Designing a Minibinder Against a Flavodoxin

A surface that mixes nonpolar side chains with positive charges poses a double problem: a binder must cover the greasy groups while leaving the charged ones access to water or to a polar partner. The target here, a flavodoxin from Actinomycetes, presents such a surface to a helical minibinder of 64 residues. Every structure and binding effect described here is computed rather than measured.

Target sequence: MRILVVFESMFGATEEVAKAIGKGLAGAASPEVVNVDEAPRDLTGVGLLVVGGPTHVHGMSRRATRKSAADQVDYPTRSRTGVREWLDSLDEVPAKLAAAAFDTRIDKPRVFTGAASLGVAKRLRRHGCRLVLPAESFFVGTESIDAGPEPGEPERAEAWGAALGAALVRAGS

Starting binder sequence: MTPLEKMINLLFEYGDIPIDPELSEEAKALIKKYGEKEAFKMLKKFIKFRGLEEKYKDELKEGE

Predicted complex (target, then binder):
């Protein structure tokens, strides 16, 4: 069974979370953790699809919000496209594909920040996917635009990855 | 619907995020905890921090 973790990341925090989720999943199978820029559109043989990205204004990034973020730094951002566009590009997704959604955001009430994972989950459901756990947020620091995950969040992401593996076995039985 | 709830709904629409009963209850819980005035001030600070004041200027005035 293939496990695919697709991430969008501007400055690295979401990439770090995605890799930690993959580490947690590795006990069940060998996950492929891929940048959205290189994510396949052919999901044949995928048994679990995990998708995540940073929360921009209130949801998944848009071209304009990605450009605005990229303009704030002197170096290329980790992802050039976004999970919104990738999800919208998928034509045929295996029926009832087991899936999960995550995001990164600052640690403030979700009603103020939004959560990109809710938009990801909406699109996964629209494709007919079966969400094996509720959408999840992982918190990033606010000291700089490129602040990483807050302390404890990589460990929480790893634990969430392990929980996804366990939930997949129960749902698959 | 209060001005705070209207603004939250508009931001979630912009973000293309579903408005569901859980999120509506979270908004109501914030109002109960802090009061609408204080919760709206918190939201206004966030909107200003994100550079969206001009886009939502009429809604921000309504909530003041």
């Amino acid at each position: 069974m293939r496990i695919l973790v697709v991430f969008e990341s501007m400055f690295g925090a979401t990439e770090e979370v995605a890799k930690a989720i993959g580490k947690g999943l590795a006990g069940a199978a060998s996950p492929e953790v891929v940048n959205v820029d290189e994510a396949p559109r052919d999901l044949t043989g995928v048994g679990l699809l995990v998708v995540g990205g940073p929360t921009h204004v209130h949801g998944m990034s848009r071209r304009a919000t990605r450009k605005s973020a990229a303009d704030q730094v002197d170096y290329p951002t980790r992802s050039r496209t976004g999970v919104r566009e990738w999800l919208d590009s998928l034509d045929e997704v295996p029926a009832k594909l087991a899936a999960a959604a995550f995001d990164t955001r600052i640690d403030k009430p979700r009603v103020f920040t939004g959560a990109a994972s809710l938009g990801v989950a909406k699109r996964l459901r629209r494709h007919g996917c079966r969400l094996v756990l509720p959408a999840e947020s992982f918190f990033v620091g606010t000291e700089s635009i490129d602040a990483g995950p807050e302390p404890g969040e990589p460990e929480r992401a790893e634990a969430w990855g392990a929980a996804l593996g366990a939930a997949l076995v129960r749902a698959g039985s | 619907m209060t001005p705070l709830e209207k603004m939250i709904n508009l931001l979630f629409e912009y973000g293309d995020i579903p408005i569901d009963p859980e999120l509506s209850e979270e908004a109501k819980a914030l109002i109960k905890k802090y009061g609408e005035k204080e919760a709206f001030k918190m939201l206004k600070k966030f909107i200003k921090f994100r550079g969206l004041e001009e886009k939502y200027k009429d809604e921000l005035k309504e909530g003041e």

On the target, Val111, Phe112 and Leu118 supply nonpolar surface, a loop carries Val57 and His58, and Arg84, Arg110, Lys122 and Arg123 contribute positive charge. Each round makes one change to the binder and compares the result with the reference, the best design so far, which at first is the starting sequence.

Round 1 changes phenylalanine 12 to aspartate, and predicted affinity decreases. Phe12, in the binder's first helix, rests against the target's Val111, whereas the aspartate variant cannot be placed reliably on the target. A short, charged side chain is probably a poor substitute for a ring beside a nonpolar valine.

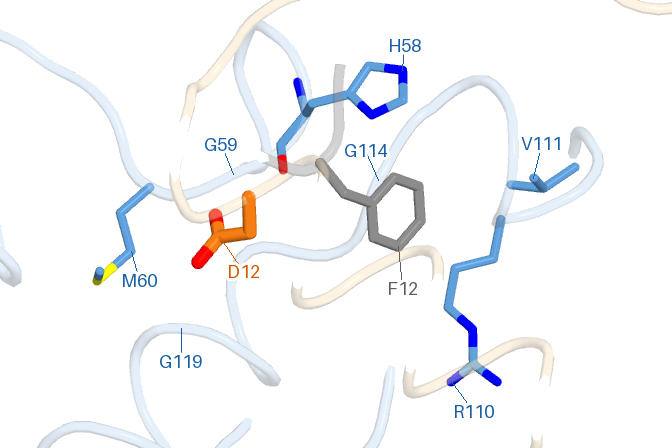
Phenylalanine 12 to aspartate, with the old side chain in gray, the new one in orange and target residues, including His58, Val111 and Gly114, in blue. These views use one predicted model apiece and draw its polar contacts as dashes; the description keeps to bonds found in a majority of the models.

In round 2, isoleucine 17 to valine is predicted to be harmless but no improvement, so the reference stays. From a binder loop, Ile17 reaches the target's His58, Gly59, Gly114 and Leu118; the smaller valine keeps only Leu118. Binder Pro18 also loses target Lys122, while binder Arg50 gains a hydrogen bond to the backbone of target Thr55, which may offset the losses.

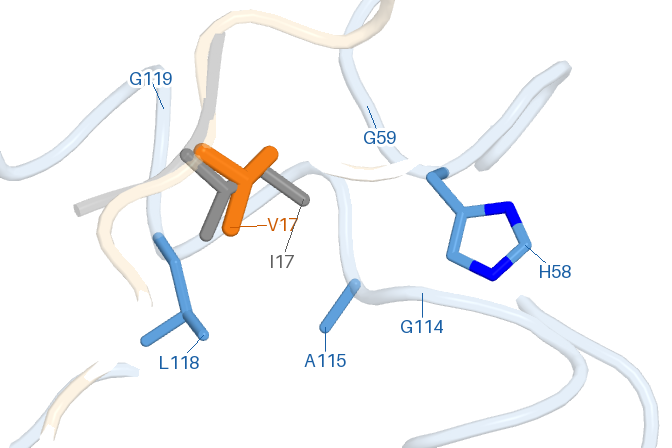
Isoleucine 17 to valine, near the target's His58, Gly59, Gly114 and Leu118.

Round 3 tries leucine 30 to histidine, which is expected to hurt. Leu30, in the binder's second helix, lies against the target's Pro109, Val111 and Phe112. With histidine, no dependable bound arrangement emerges, plausibly because its polar ring finds little to hydrogen bond with among these hydrocarbon side chains.

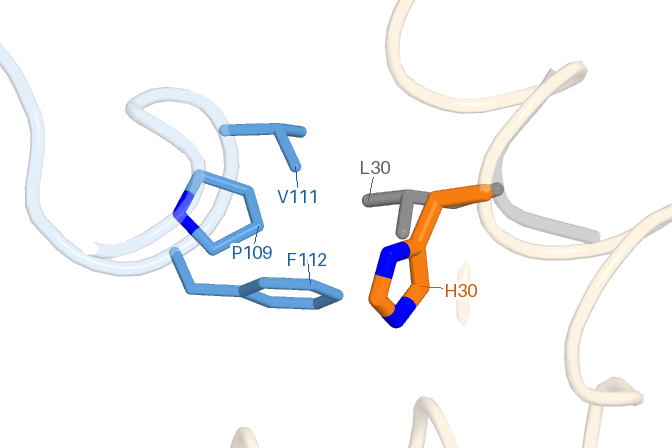
Leucine 30 to histidine, beside the target's Pro109, Val111 and Phe112.

Leucine 11 to aspartate, in round 4, is predicted to be harmful. The leucine extends from the binder's first helix to the target's His58, and the variant's position on the target is uncertain. Although histidine can pair with an acid, the result suggests that this spot favors nonpolar contact with its ring.

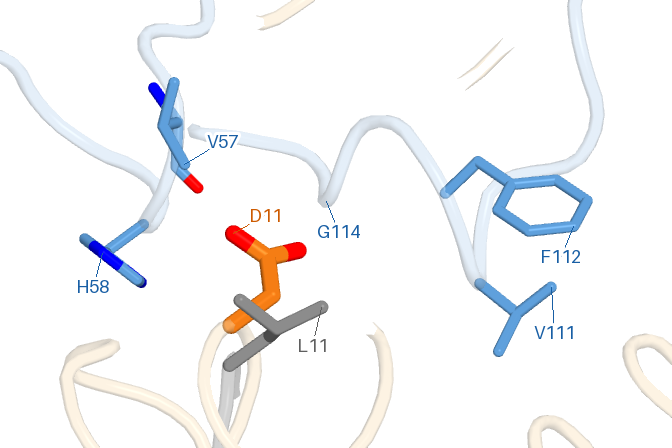
Leucine 11 to aspartate, with the target's Val57, His58 and Val111.

Round 5 changes arginine 50 to glutamine, and predicted affinity increases. Arg50, in the binder's third helix, only grazes the target's His56. Gln50 settles against target Val57 and forms a hydrogen bond with His58, while binder Phe46 gains contact with target Lys108. The shorter, neutral amide appears to fit this target loop better than the long, charged arginine. This variant becomes the reference.

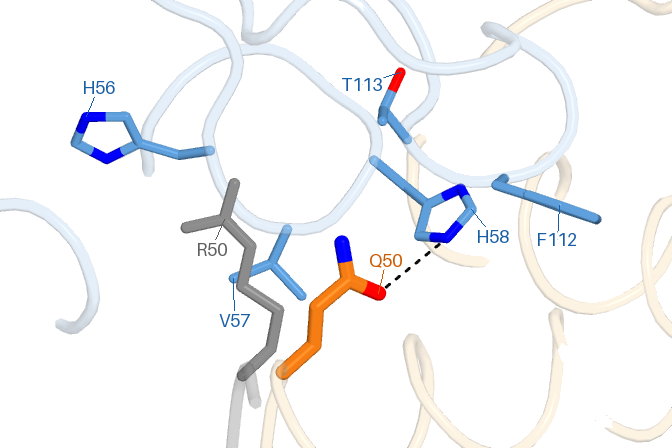
Arginine 50 to glutamine, near the target's His56, Val57 and His58.

In round 6, phenylalanine 12 to leucine is expected to hurt. In the current reference, Phe12 touches the target's His58, Val111 and Gly114, but leucine makes no lasting contact. The hydrogen bond from binder Gln50 to His58 also disappears, as does the contact of binder Phe46 with target Lys108. Together with the aspartate result, this suggests that the size and shape of the ring matter, and that nonpolar character alone is insufficient.

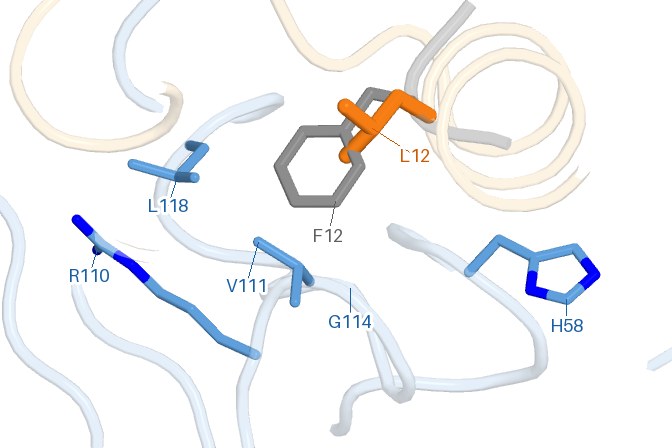
Phenylalanine 12 to leucine, with the target's His58, Val111 and Gly114.

Round 7 changes glycine 15 to threonine, and predicted affinity decreases sharply. Gly15, in the binder's first helix, lightly brushes the target's His58, Gly59, Arg62 and Arg84. The threonine variant yields no trustworthy model of the complex. A likely reason is that a branched side chain has no room here, so a residue with little contact can still matter by being small.

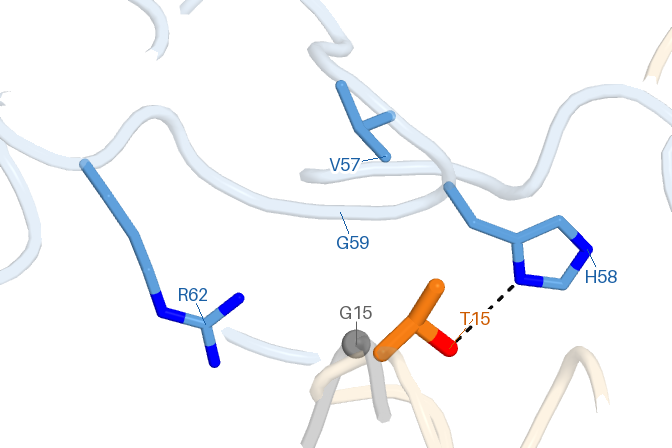
Glycine 15 to threonine, beside the target's Val57, His58, Gly59 and Arg62.

Leucine 23 to isoleucine, in round 8, is predicted to be helpful. Both side chains reach from the binder's second helix to the target's Arg110 and Leu118, and elsewhere binder Phe46 loses target Lys108. These contacts do not explain the gain, though moving the branch nearer the backbone may improve the local fit. Ile23 joins Gln50 in the reference.

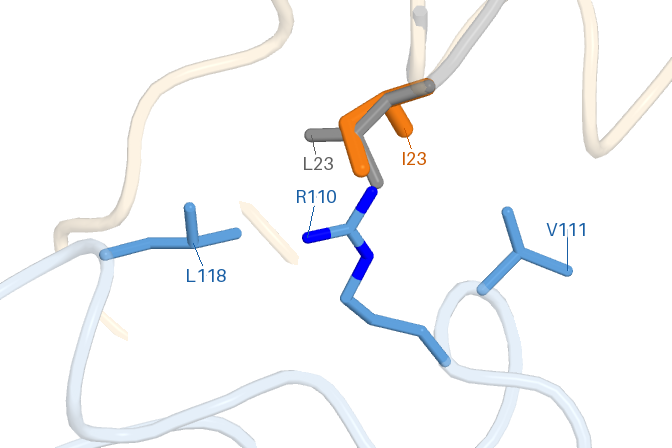
Leucine 23 to isoleucine, near the target's Arg110, Val111 and Leu118.

Round 9 changes glutamate 64 to glutamine and leaves predicted affinity about the same. Neither residue, at the binder's C terminus, makes a persistent contact with the target, so the charge probably matters little. The change is not kept.

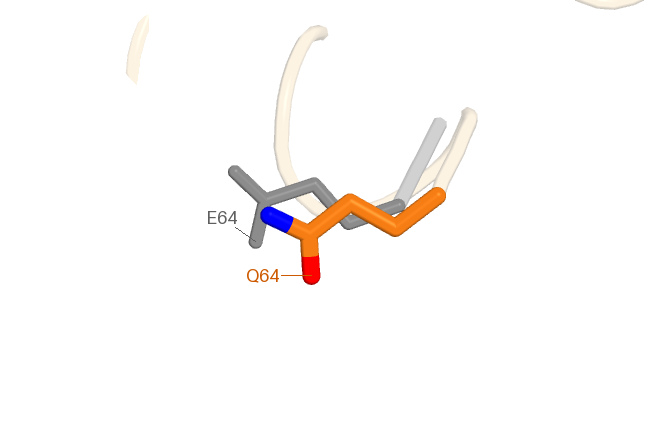
Glutamate 64 to glutamine, with no target residue close enough to show.

In round 10, leucine 4 to phenylalanine is expected to help. Leu4, early in the binder's first helix, has no stable hold on the target, whereas Phe4 reaches the target's Val111 and Phe112. Binder Phe12 and Phe46 also pick up contacts with target His58 and Lys108, respectively. The larger ring seems to span a gap and cover more of the nonpolar patch. The reference now carries Phe4, Ile23 and Gln50.

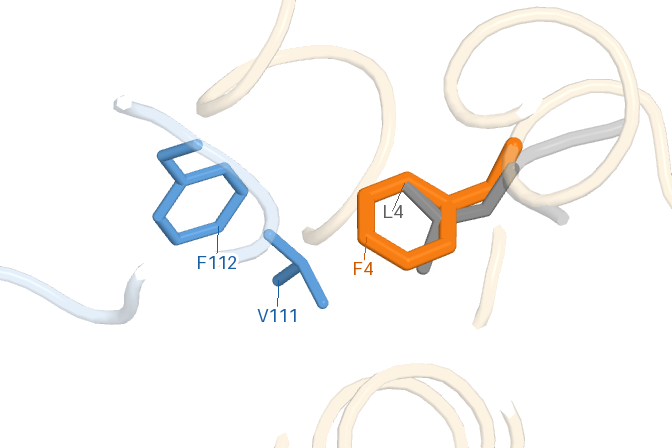
Leucine 4 to phenylalanine, beside the target's Val111 and Phe112.

Round 11 tries leucine 11 to proline, which is predicted to be very harmful. Leu11 leans on the target's His58, and the proline variant has no convincing bound position. Proline lacks the backbone amide hydrogen that a helix uses for hydrogen bonding. It may therefore distort the first helix as well as remove the leucine, which would explain why the setback is larger than with aspartate.

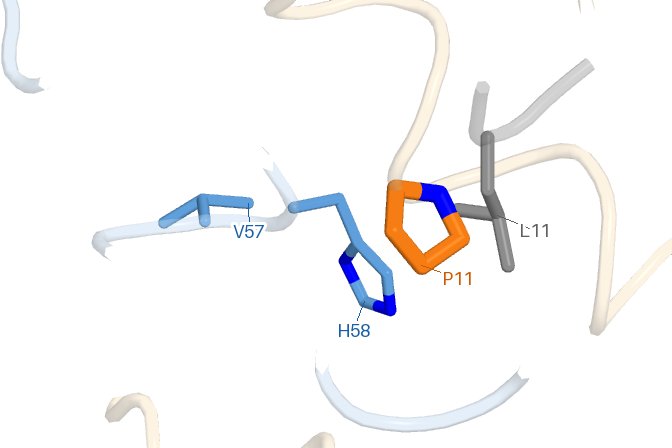
Leucine 11 to proline, with the target's Val57 and His58.

Round 12 applies glutamate 64 to glutamine to the newer reference, and the predicted effect is again neutral. The end of the binder still has no regular contact with the target in either form, and Glu64 remains.

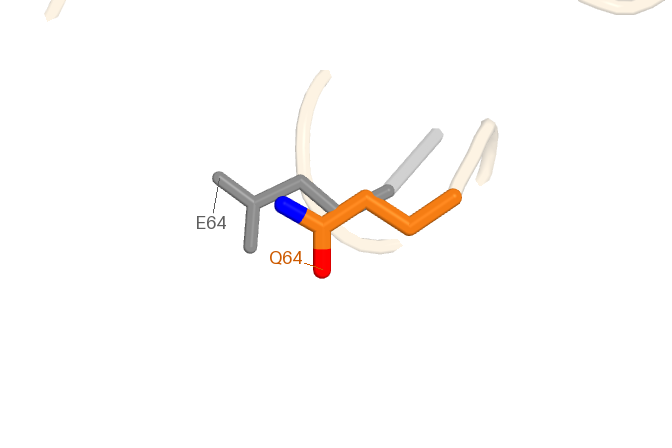
Glutamate 64 to glutamine, with the target too distant to be drawn.

In round 13, the change is glutamine 50 to arginine, and predicted affinity decreases. The restored arginine only skims the target's Val57 and makes no hydrogen bond to His58, while binder Leu30 loses target Val111. This reversal supports the reading of round 5 and shows that the predicted advantage of glutamine persists alongside Phe4 and Ile23.

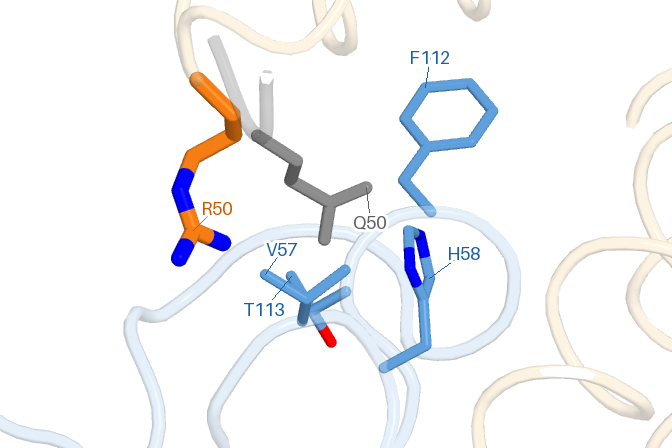
Glutamine 50 to arginine, near the target's Val57 and His58.

Isoleucine 17 to aspartate, in round 14, is expected to hurt badly. Ile17 covers the target's Gly114 and Leu118 in this reference, while aspartate touches Gly119 instead. Binder Asp16 loses its salt bridge to target Lys122, binder Pro18 leaves Leu118, and binder Gln50 loses its hydrogen bond to target His58. A new backbone hydrogen bond from binder Gly15 to target Arg84 does not compensate. Since valine is tolerated, position 17 appears to need a nonpolar side chain, despite the positive charges nearby.

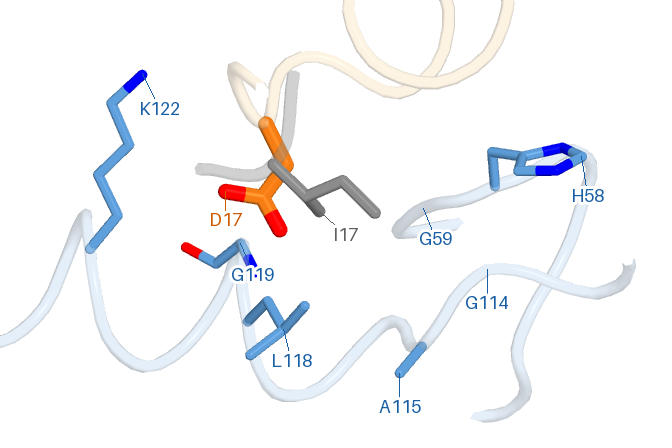
Isoleucine 17 to aspartate, with the target's Gly114, Leu118, Gly119 and Lys122.

Round 15 changes isoleucine 23 to phenylalanine, and predicted affinity decreases steeply. The ring still meets the target's Arg110 and Leu118, and the only contact lost is between binder Phe12 and target Gly114. That hardly accounts for so large an effect. Possibly the ring is too bulky for a space that accommodates leucine and isoleucine.

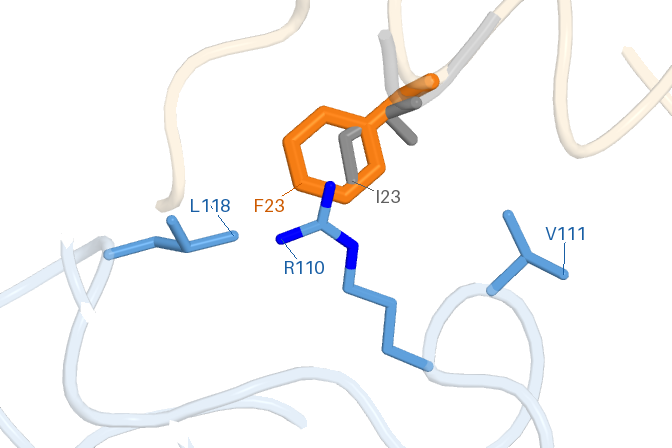
Isoleucine 23 to phenylalanine, beside the target's Arg110, Val111 and Leu118.

In round 16, tyrosine 14 to glutamate is predicted to be harmful. Tyr14, in the binder's first helix, lies on the target's Val57 and makes a backbone hydrogen bond to Arg62. Glutamate keeps only the hydrogen bond. Binder Phe12, Leu30 and Gln50 also lose their packing against target His58, Val111 and Val57, respectively, suggesting that the tyrosine ring helps seat the wider interface.

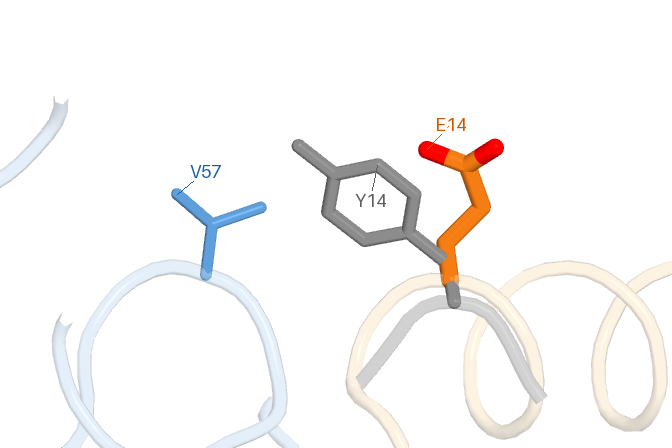
Tyrosine 14 to glutamate, near the target's Val57.

Glutamate 22 to serine, in round 17, is expected to make little difference. In the binder's second helix, a salt bridge to the target's Arg110 gives way to a hydrogen bond with the same residue, and binder Leu30 loses target Val111. The charge may be dispensable because binder Glu26 also pairs with Arg110. The reference keeps Glu22.

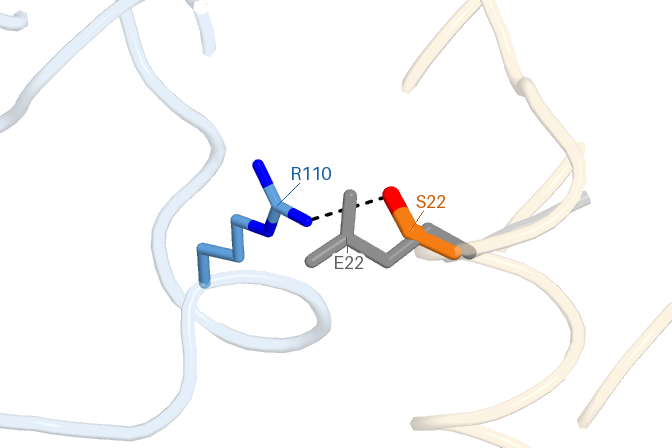
Glutamate 22 to serine, with the target's Arg110.

The best design overall is the reference established in round 10, which combines leucine 4 to phenylalanine, leucine 23 to isoleucine and arginine 50 to glutamine. It is predicted to bind far better than the starting design, and its interface is modelled with confidence.

Final binder sequence: MTPFEKMINLLFEYGDIPIDPEISEEAKALIKKYGEKEAFKMLKKFIKFQGLEEKYKDELKEGE

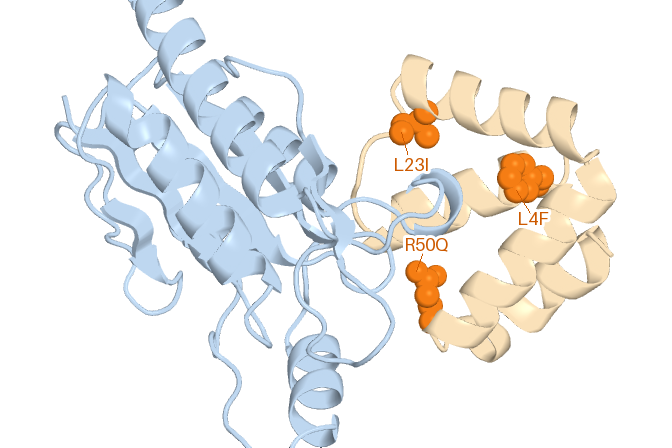
The whole final complex, with the target in pale blue, the binder in pale orange and the side chains that differ from the start as orange spheres.

The predictions favor a binder that covers the target's Val111, Phe112 and Leu118 with nonpolar side chains of suitable shape: phenylalanine at positions 4 and 12, isoleucine or valine at 17, isoleucine at 23 and leucine at 30. Along the target's Val57 and His58 loop, they favor leucine at 11, tyrosine at 14, glycine at 15 and a hydrogen-bonding glutamine at 50. Binder Ile8, Met42, Leu43 and Phe46 add packing, and Asp16 and Glu26 meet the target's positive charges, although none of these positions is varied here. Position 22 tolerates serine, and position 64 tolerates glutamine.

The predictions disfavor acids at binder positions 11, 12, 14 and 17, histidine at 30, leucine at 12, arginine at 50, proline at 11, and added bulk at 15 or 23. Even on this positively charged site, they favor keeping well-fitted nonpolar contacts over trading them for more negative charge.